Recognition of an anti-sigma factor antagonist by an antibody Fv

The target was an anti-sigma factor antagonist from Micrococcales: MAADESGGIALRERTDASVVEVWGEIDVAMRSQAGAALATLLQRDLPVVVDMSGVTFMDSTGIAFLVQLASIGRAEGLAVTMVDPPAAVAEVLDIIGIAEIFDREPAAV

The starting Fv, with its heavy chain (HC) and light chain (LC) each numbered sequentially, was: VH: QVQLVQSGAEVKKPGASVKVSCKGSGYDFAKYPLHWVRQAPGQRLEWIGEILPSKGDTKYNQKFKGRVTLTVDISASTAYMELSSLRSEDTAVYYCARLSYKPDEGNHIWGQGTLVTVSS VL: DVVMTQSPLSLPVTPGEPASISCRSSQSLLLSDFKLDLNWYLQKPGQSPQLLIYGVSNRFSGVPDRFSGSGSGTDFTLKISRVEAEDVGVYYCMQRLLFPLTFGQGTKVEIK

Predicted starting complex, target first:
Amino acid sequence: MAADESGGIALRERTDASVVEVWGEIDVAMRSQAGAALATLLQRDLPVVVDMSGVTFMDSTGIAFLVQLASIGRAEGLAVTMVDPPAAVAEVLDIIGIAEIFDREPAAV
Amino acid sequence: QVQLVQSGAEVKKPGASVKVSCKGSGYDFAKYPLHWVRQAPGQRLEWIGEILPSKGDTKYNQKFKGRVTLTVDISASTAYMELSSLRSEDTAVYYCARLSYKPDEGNHIWGQGTLVTVSS
Amino acid sequence: DVVMTQSPLSLPVTPGEPASISCRSSQSLLLSDFKLDLNWYLQKPGQSPQLLIYGVSNRFSGVPDRFSGSGSGTDFTLKISRVEAEDVGVYYCMQRLLFPLTFGQGTKVEIK
Repeated sequence: MAADESGGIALRERTDASVVEVWGEIDVAMRSQAGAALATLLQRDLPVVVDMSGVTFMDSTGIAFLVQLASIGRAEGLAVTMVDPPAAVAEVLDIIGIAEIFDREPAAV
Repeated sequence: QVQLVQSGAEVKKPGASVKVSCKGSGYDFAKYPLHWVRQAPGQRLEWIGEILPSKGDTKYNQKFKGRVTLTVDISASTAYMELSSLRSEDTAVYYCARLSYKPDEGNHIWGQGTLVTVSS
Repeated sequence: DVVMTQSPLSLPVTPGEPASISCRSSQSLLLSDFKLDLNWYLQKPGQSPQLLIYGVSNRFSGVPDRFSGSGSGTDFTLKISRVEAEDVGVYYCMQRLLFPLTFGQGTKVEIK
């Protein structure tokens, strides 16, 4: 609780994609990072890869970020691929009905 | 120039079905979701659902689940909304729309609307 | 469903006066610091809705600068700094954070 950033959300720019790296414990402290990533990927208008291999925990803030990302990808015709989500996160996405919006492998270009 | 052009007004009896068409032009029809929204007389706008033509997948407002079907004909750049088991409460103007998060004149657009009247 | 509640529902104005319309959501729309999820539309009689403001505060192309949007969380506002005759119609807020997309009841702006 005292530490502000025991995890993070960051967008890494590739020439052919936006790679959103998500790691550690994701909670309300990451709202600013989430917003910056969403703004950037929307402006770049490229396929999105969400790398969750480093995620250890994600609360409702993190789930809401994924929901918003999925909504943007769908609305703007951006392919969105999810890499290595923790089983608990994948289960929540299945329960709320957005798992199918994410591709499990990088889309062919 | 980007356009969404809808089929003409319909008059239906209770229990019937209606199928409204929406033809898109001037953009990559298959790439972006097309939304359907209705407005009953004197009422607020009400979202019905959306379809992504390239994948054919849909999202429906739960209020209409089981009665509405959204489809597309990609080769004709045309989307369809079919509403079954019509009731008088379904009397409304039905719109198709493309709703972008970063809108410009070419990517945030509404059809002209289709009046569907259900009367006994 | 997220319920969007507008006030007032009827807003008679004199041309040249300011106008303000409130929209309140039943759930917070603040998921991140990037505000994407609240739009304002104007619907003139017999017409399709036209976009005025997207992402809470961004004016759509061609919308005069007398229109501005603000807010966050559950409380959002559309302001018209000086109402003109062409601004009459019904104004709707819409949230697009959660399915189903939902609209406010509308605020009818008319010249008195």

All structures and changes in binding described here were predicted by computation, and none was measured.

The first variant carried HC D57T. The aspartate, in CDR-H2, had formed a salt bridge and a backbone hydrogen bond with target R74. This variant ranked worse than the starting Fv, which remained the working design. The threonine could not be placed with confidence, so the explanation is tentative, but a neutral side chain would have left the arginine with one fewer countercharge.

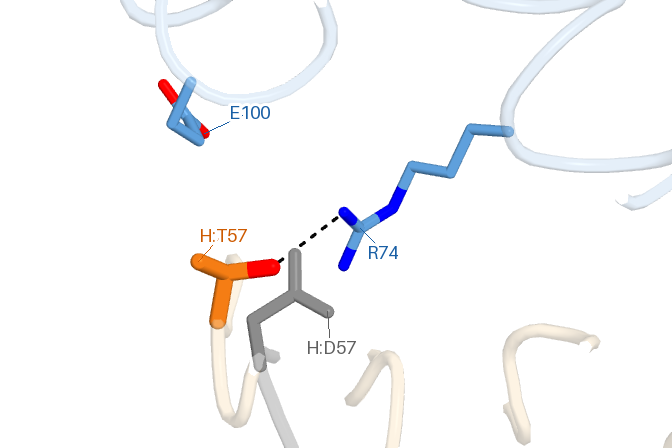
HC D57T, with the old side chain in gray, the new one in orange, and target R74 and E100 in blue. The close-ups each come from a single predicted structure, whose polar contacts are dashed; the text follows the consensus of the predictions, so the two can differ.

LC S32F changed a serine in CDR-L1 that only grazed target R31. Computed binding went up, and the edit entered the working design. The phenylalanine lay against target R31, A34, L38, A64 and F65, while HC K59 gained a contact with target R74. The ring probably helped by covering a largely nonpolar patch of helical surface that serine was too small to reach.

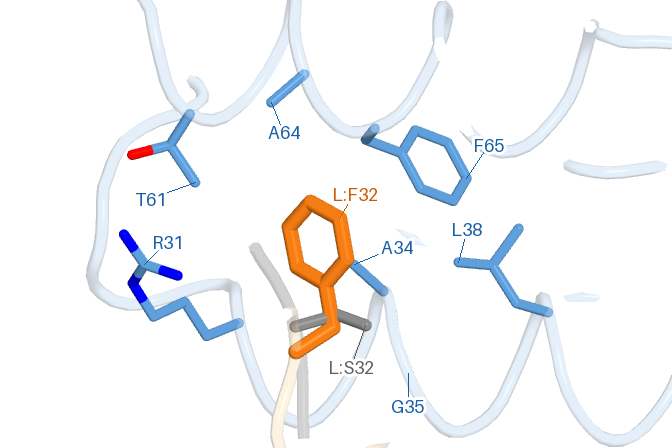
LC S32F with target R31, A34, L38, A64 and F65.

In CDR-H2, HC L52T replaced a leucine that rested against target R74. The variant was inferior by the score and was set aside. Threonine made a hydrogen bond to the same arginine, and LC L31 lost its contact with target Q68. Arginine offers a hydrocarbon stem and a flat face as well as a charge, and the new polar bond apparently did not repay the loss of leucine packing.

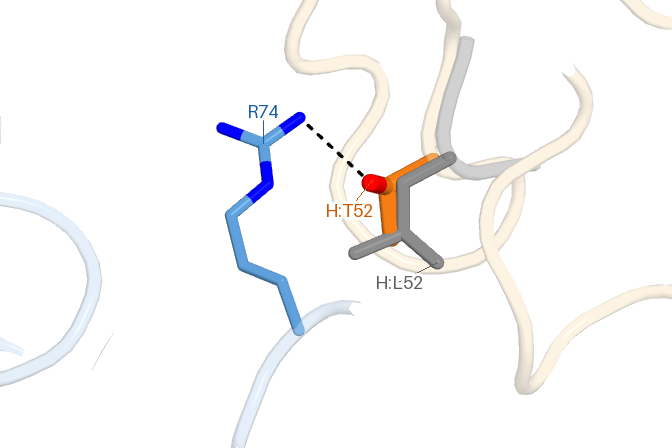
HC L52T beside target R74.

LC L97K put a lysine in CDR-L3, where leucine had made only marginal contact with target Q68. The ranking was essentially unchanged, and the leucine stayed. Lysine found no lasting partner on the target, although LC F34 picked up a contact with target G35. Neither side chain seemed to contribute much from this peripheral position.

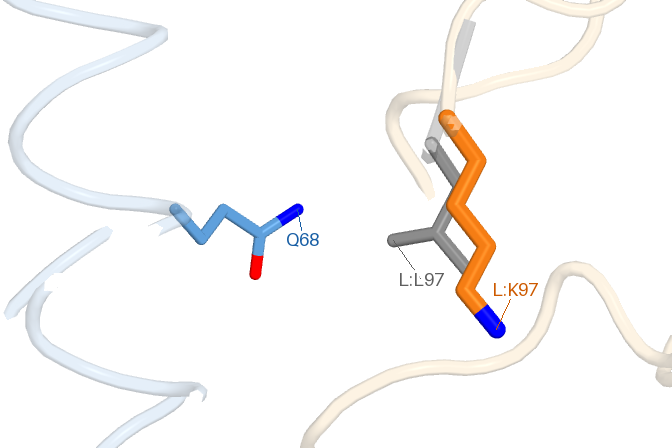
LC L97K near target Q68.

HC K102P altered a CDR-H3 lysine that leaned on target L42. Computed binding went down sharply, and the edit was dropped. No reliable placement emerged for the proline, so its contacts could not explain the result. Because proline restricts the backbone and lacks an amide hydrogen, it may have disturbed the shape of the loop besides removing the lysine contact.

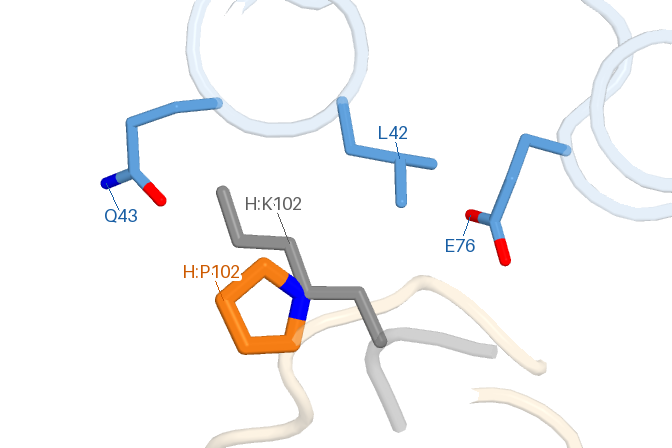
HC K102P with target L42, Q43 and E76.

LC F32G exchanged the phenylalanine that touched target R31, A34, L38, A64 and F65 for glycine. The variant ranked lower, and the working design kept phenylalanine. Glycine did no more than brush target R31. Nearby, LC F34 gained a contact with target I72 and LC L31 lost one with target Q68. The likely cost was leaving the nonpolar patch uncovered, perhaps together with a more flexible loop.

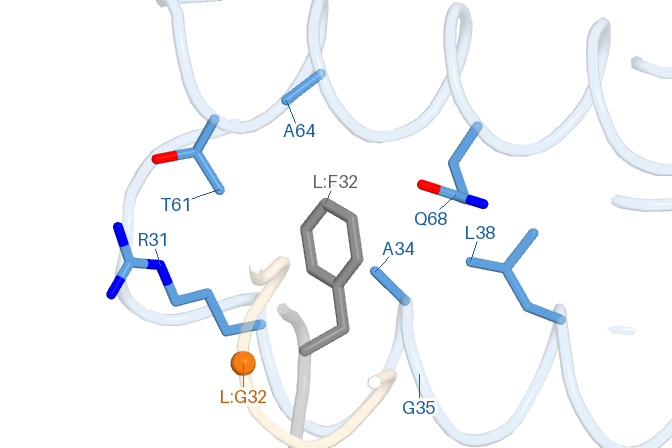
LC F32G with target R31, A34, L38, A64 and Q68.

LC D37N converted a CDR-L1 aspartate to its amide. The aspartate had been hydrogen-bonded to target Q68 in the starting Fv but scarcely reached it in the working design. The variant ranked higher and became the working design, now carrying both LC S32F and LC D37N.

The asparagine formed a hydrogen bond to target Q68, and the neighboring rings changed partners. LC F32 gained target T61 and lost L38, while LC F34 gained target Q68 and I72 and lost A39. An amide can both donate and accept hydrogen bonds and is easier to remove from water than a carboxylate, which plausibly suited a neutral glutamine partner. The repacking may also have contributed.

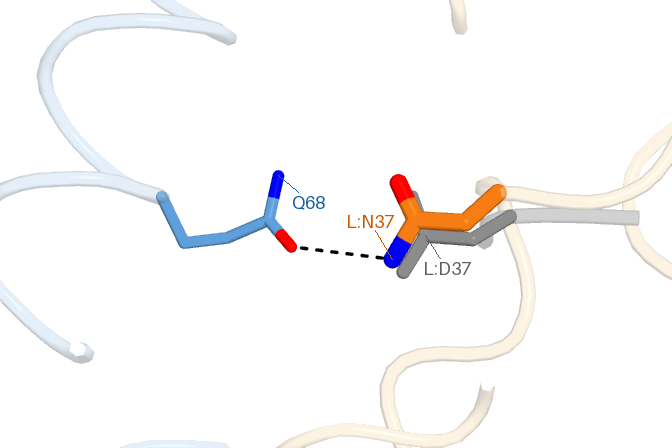
LC D37N beside target Q68.

HC N107R changed a CDR-H3 asparagine that had no consistent contact with the target. The variant ranked about level with the working design and was not adopted. Arginine formed salt bridges with target D45 and E76, HC K102 gained a hydrogen bond to the backbone of target L42, and LC F32 regained target L38. These additions did not account for the flat result, though the cost of desolvating and ordering a long charged side chain may have offset them.

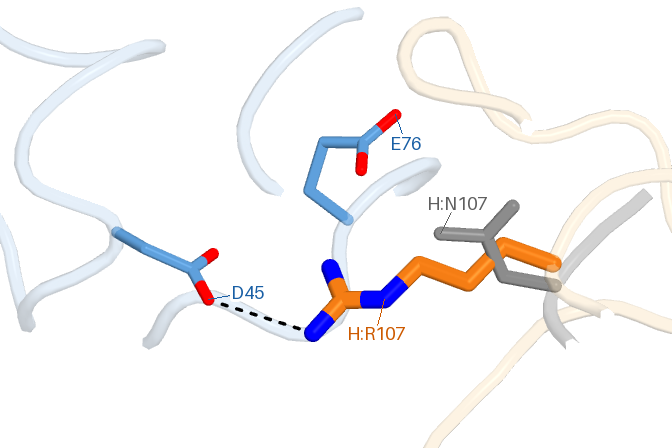
HC N107R with target D45 and E76.

In CDR-H1, HC Y32F removed the hydroxyl from a tyrosine lying against target E76 and G77. Computed binding stayed about the same, and tyrosine was retained. Phenylalanine touched the same residues, which suggested that the ring supplied the contact and the hydroxyl mattered little.

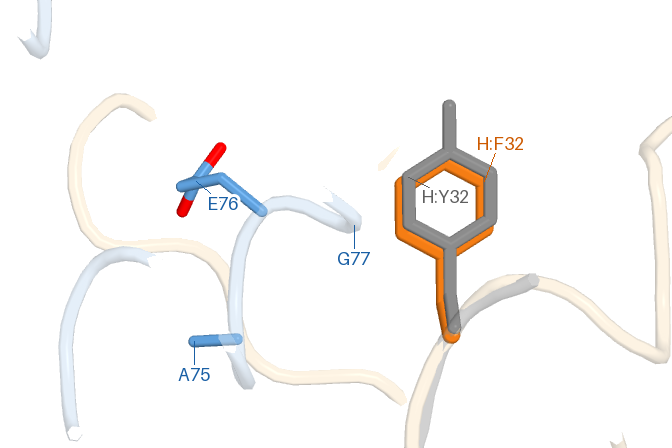
HC Y32F with target A75, E76 and G77.

HC D57W replaced the aspartate that paired with target R74 and, in the current working design, also sat near the like charge of target E100. The variant ranked worse and was discarded. Tryptophan settled against target E100 and I101, but the salt bridge was gone and HC L52 no longer touched target R74. Holding the arginine appeared to be worth more than gaining new surface and relieving any repulsion between the acids.

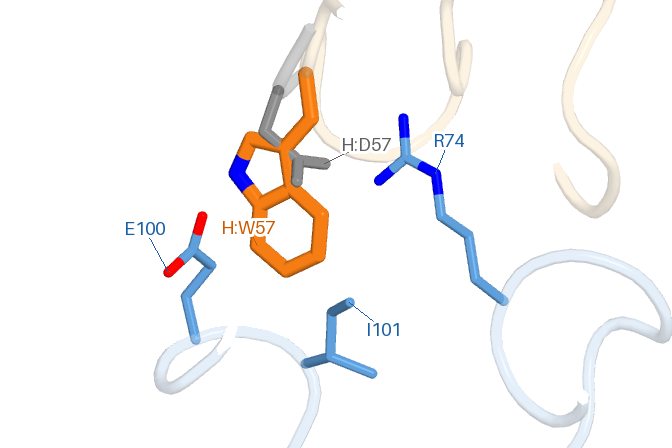
HC D57W with target R74, E100 and I101.

LC F32S restored the original serine, now alongside LC N37, in place of a ring that contacted target R31, A34, T61, A64 and F65. This variant was inferior by the score, so phenylalanine remained. Serine reached only target A34. LC L31 gained contacts with target A64 and Q68, and LC F34 traded target I72 for G35. These adjustments evidently could not substitute for the ring, whose predicted benefit persisted after the asparagine was added.

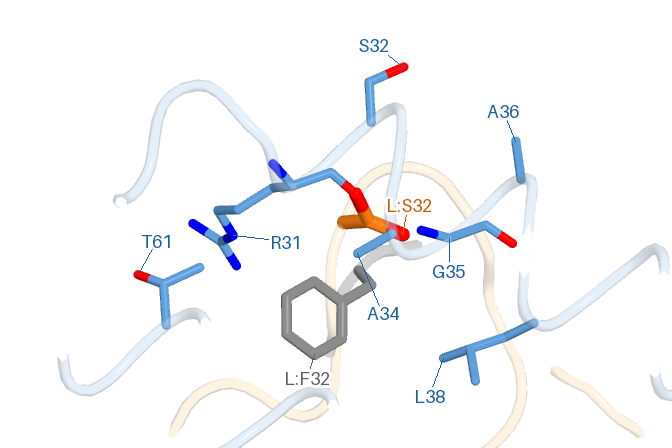
LC F32S with target R31, A34, G35 and T61.

LC F32G was then tried in the same background, again taking the ring away from target R31, A34, T61, A64 and F65. Computed binding went down, and the edit was not kept. Glycine lightly touched target R31 and S32. LC L31 met target A34, LC F34 met target G35, and HC K59 hydrogen-bonded to the backbone of target G97. As before, scattered gains elsewhere seemed unable to make up for the vacated patch.

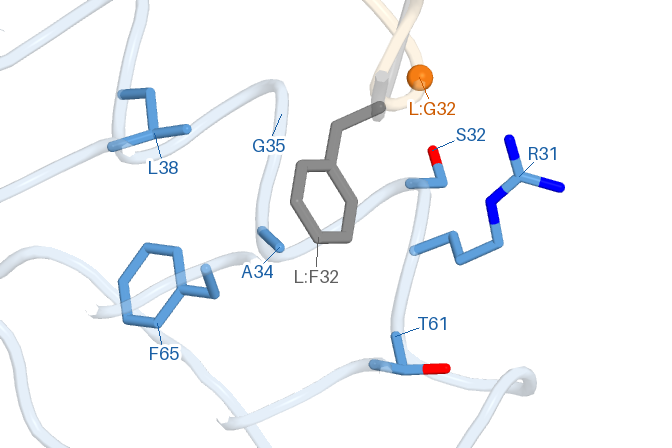
LC F32G with target R31, S32, A34, T61 and F65.

HC S100R replaced a CDR-H3 serine that was hydrogen-bonded to target E76. The variant was neither clearly superior nor inferior by the score, and serine stayed. Arginine lay along that glutamate and formed a salt bridge with it. HC Y101 added a contact with target S71, and HC K102 a backbone hydrogen bond with target E76. A compact hydrogen bond and a bulkier ion pair apparently served about equally well here, possibly because the charge carried a greater desolvation cost.

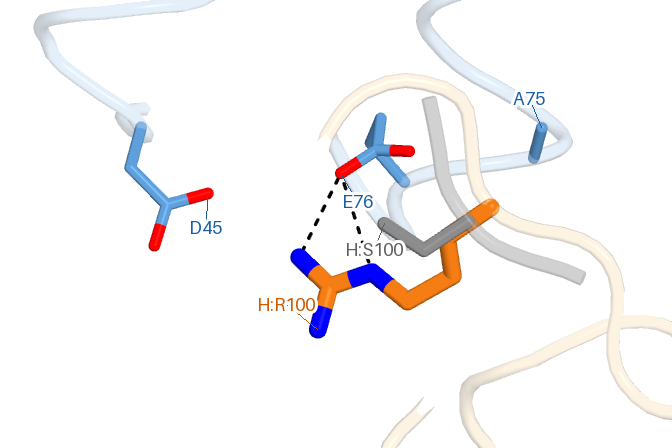
HC S100R with target D45, A75 and E76.

LC F32H substituted an imidazole for the phenyl ring that covered target R31, A34, T61, A64 and F65. The variant ranked far lower and was rejected. Histidine kept only the contact with target R31. LC F34 lost target I72, although LC L31 gained target A64 and Q68 and HC Y101 gained target S71. A smaller, polar ring was probably a poor match for this nonpolar surface. The contacts did not show why the penalty exceeded those for serine and glycine.

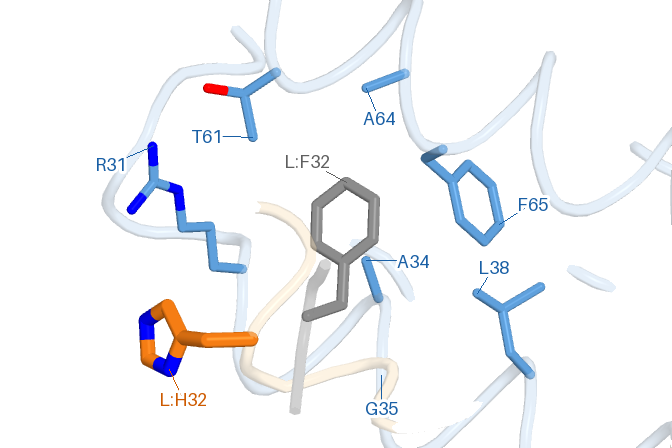
LC F32H with target R31, A34, T61, A64 and F65.

HC Y101S changed a CDR-H3 tyrosine that lay against target L42, I72, A75 and E76, with a hydrogen bond to Q68 and a backbone hydrogen bond to E76. Computed binding went down by a large margin, and tyrosine was kept. The position of the serine was too uncertain to assign contacts. So short a side chain presumably could neither fill the space between the target's nonpolar residues nor carry its hydroxyl as far as the glutamine.

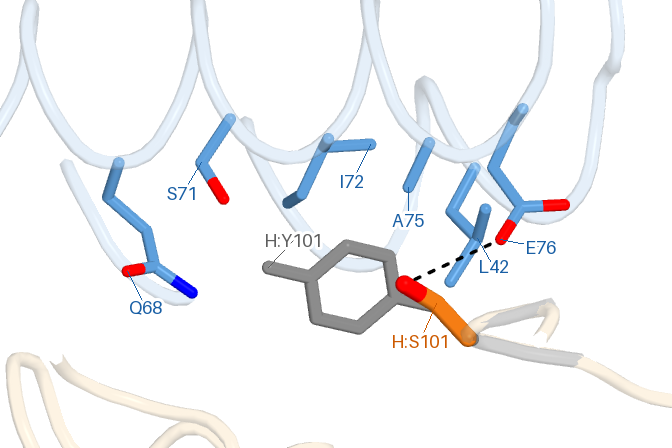
HC Y101S with target L42, Q68, I72, A75 and E76.

In CDR-H2, HC K55R replaced a lysine that skimmed target E100, I101 and D103. The ranking hardly moved, and the working design kept lysine. Arginine made a hydrogen bond to the backbone of target E100 and a salt bridge with target D103. These bonds probably lay at the rim of the interface, where competition from water leaves little net gain.

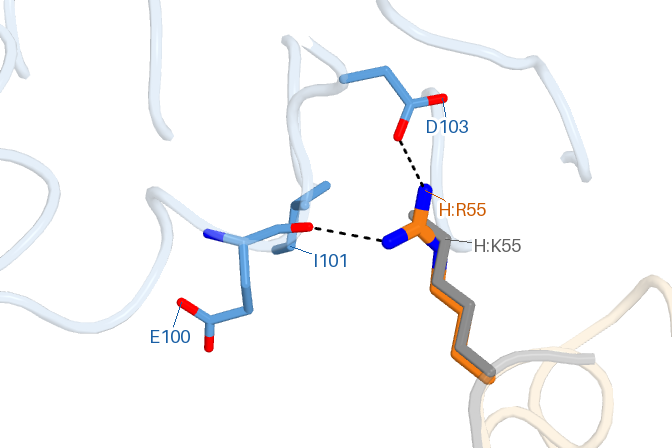
HC K55R with target E100, I101 and D103.

HC D57N put an amide in place of the carboxylate that formed a salt bridge with target R74 close to E100. The variant ranked far worse, and aspartate remained. Asparagine still hydrogen-bonded to the arginine but could not pair with its charge. LC F34 lost target Q68 and I72 while gaining A39, and LC L31 and L36 picked up target Q68 and I72, respectively.

Since threonine, tryptophan and asparagine all ranked below aspartate, the negative charge was the likely requirement at HC 57. Charge alone did not explain why the closest analogue fared worst, and the shifted light-chain contacts may have played a part.

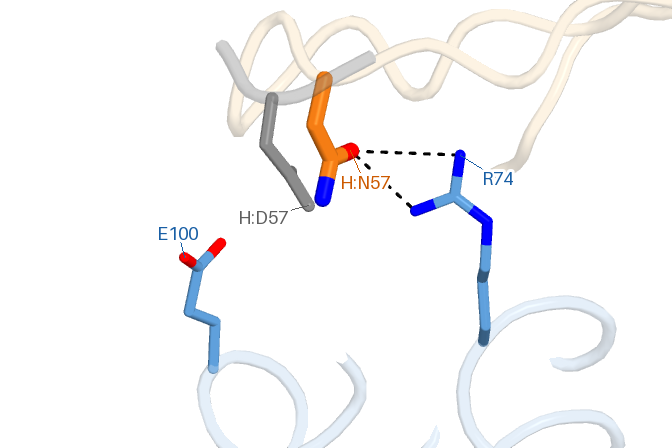
HC D57N with target R74 and E100.

The best design overall carried LC S32F and LC D37N with an unchanged heavy chain. It ranked far better than the starting Fv, and its interface was predicted with moderate confidence. Its sequence was: VH: QVQLVQSGAEVKKPGASVKVSCKGSGYDFAKYPLHWVRQAPGQRLEWIGEILPSKGDTKYNQKFKGRVTLTVDISASTAYMELSSLRSEDTAVYYCARLSYKPDEGNHIWGQGTLVTVSS VL: DVVMTQSPLSLPVTPGEPASISCRSSQSLLLFDFKLNLNWYLQKPGQSPQLLIYGVSNRFSGVPDRFSGSGSGTDFTLKISRVEAEDVGVYYCMQRLLFPLTFGQGTKVEIK

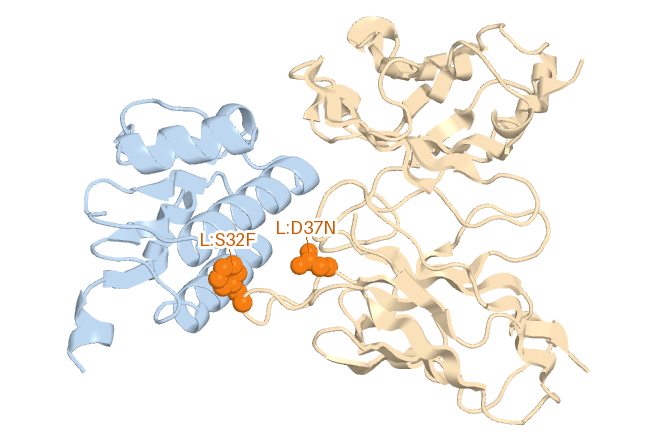
The whole final complex, with the target in pale blue, the binder in pale orange, and the side chains from LC S32F and LC D37N as orange spheres.

On the light chain, the predictions favored a large nonpolar ring at LC 32, over the patch around target A34, A64 and F65, and a neutral amide at LC 37, facing target Q68. On the heavy chain, they favored tyrosine at HC 101 against target L42, I72 and A75, and an acid at HC 57 with leucine at HC 52 around target R74. HC E50 also paired with that arginine but was never varied. The choice between acid and amide appeared to depend on the partner, with aspartate preferred opposite arginine and asparagine opposite glutamine.

The predictions disfavored small or polar residues at LC 32, neutral replacements at HC 57, threonine at HC 52, serine at HC 101 and proline at HC 102. Extra salt bridges from arginine at HC 55, 100 or 107 left computed binding about where it was. The favored binder covered the target's nonpolar helical surface, gave target Q68 a neutral hydrogen-bonding partner, and preserved both the charge and the packing around target R74.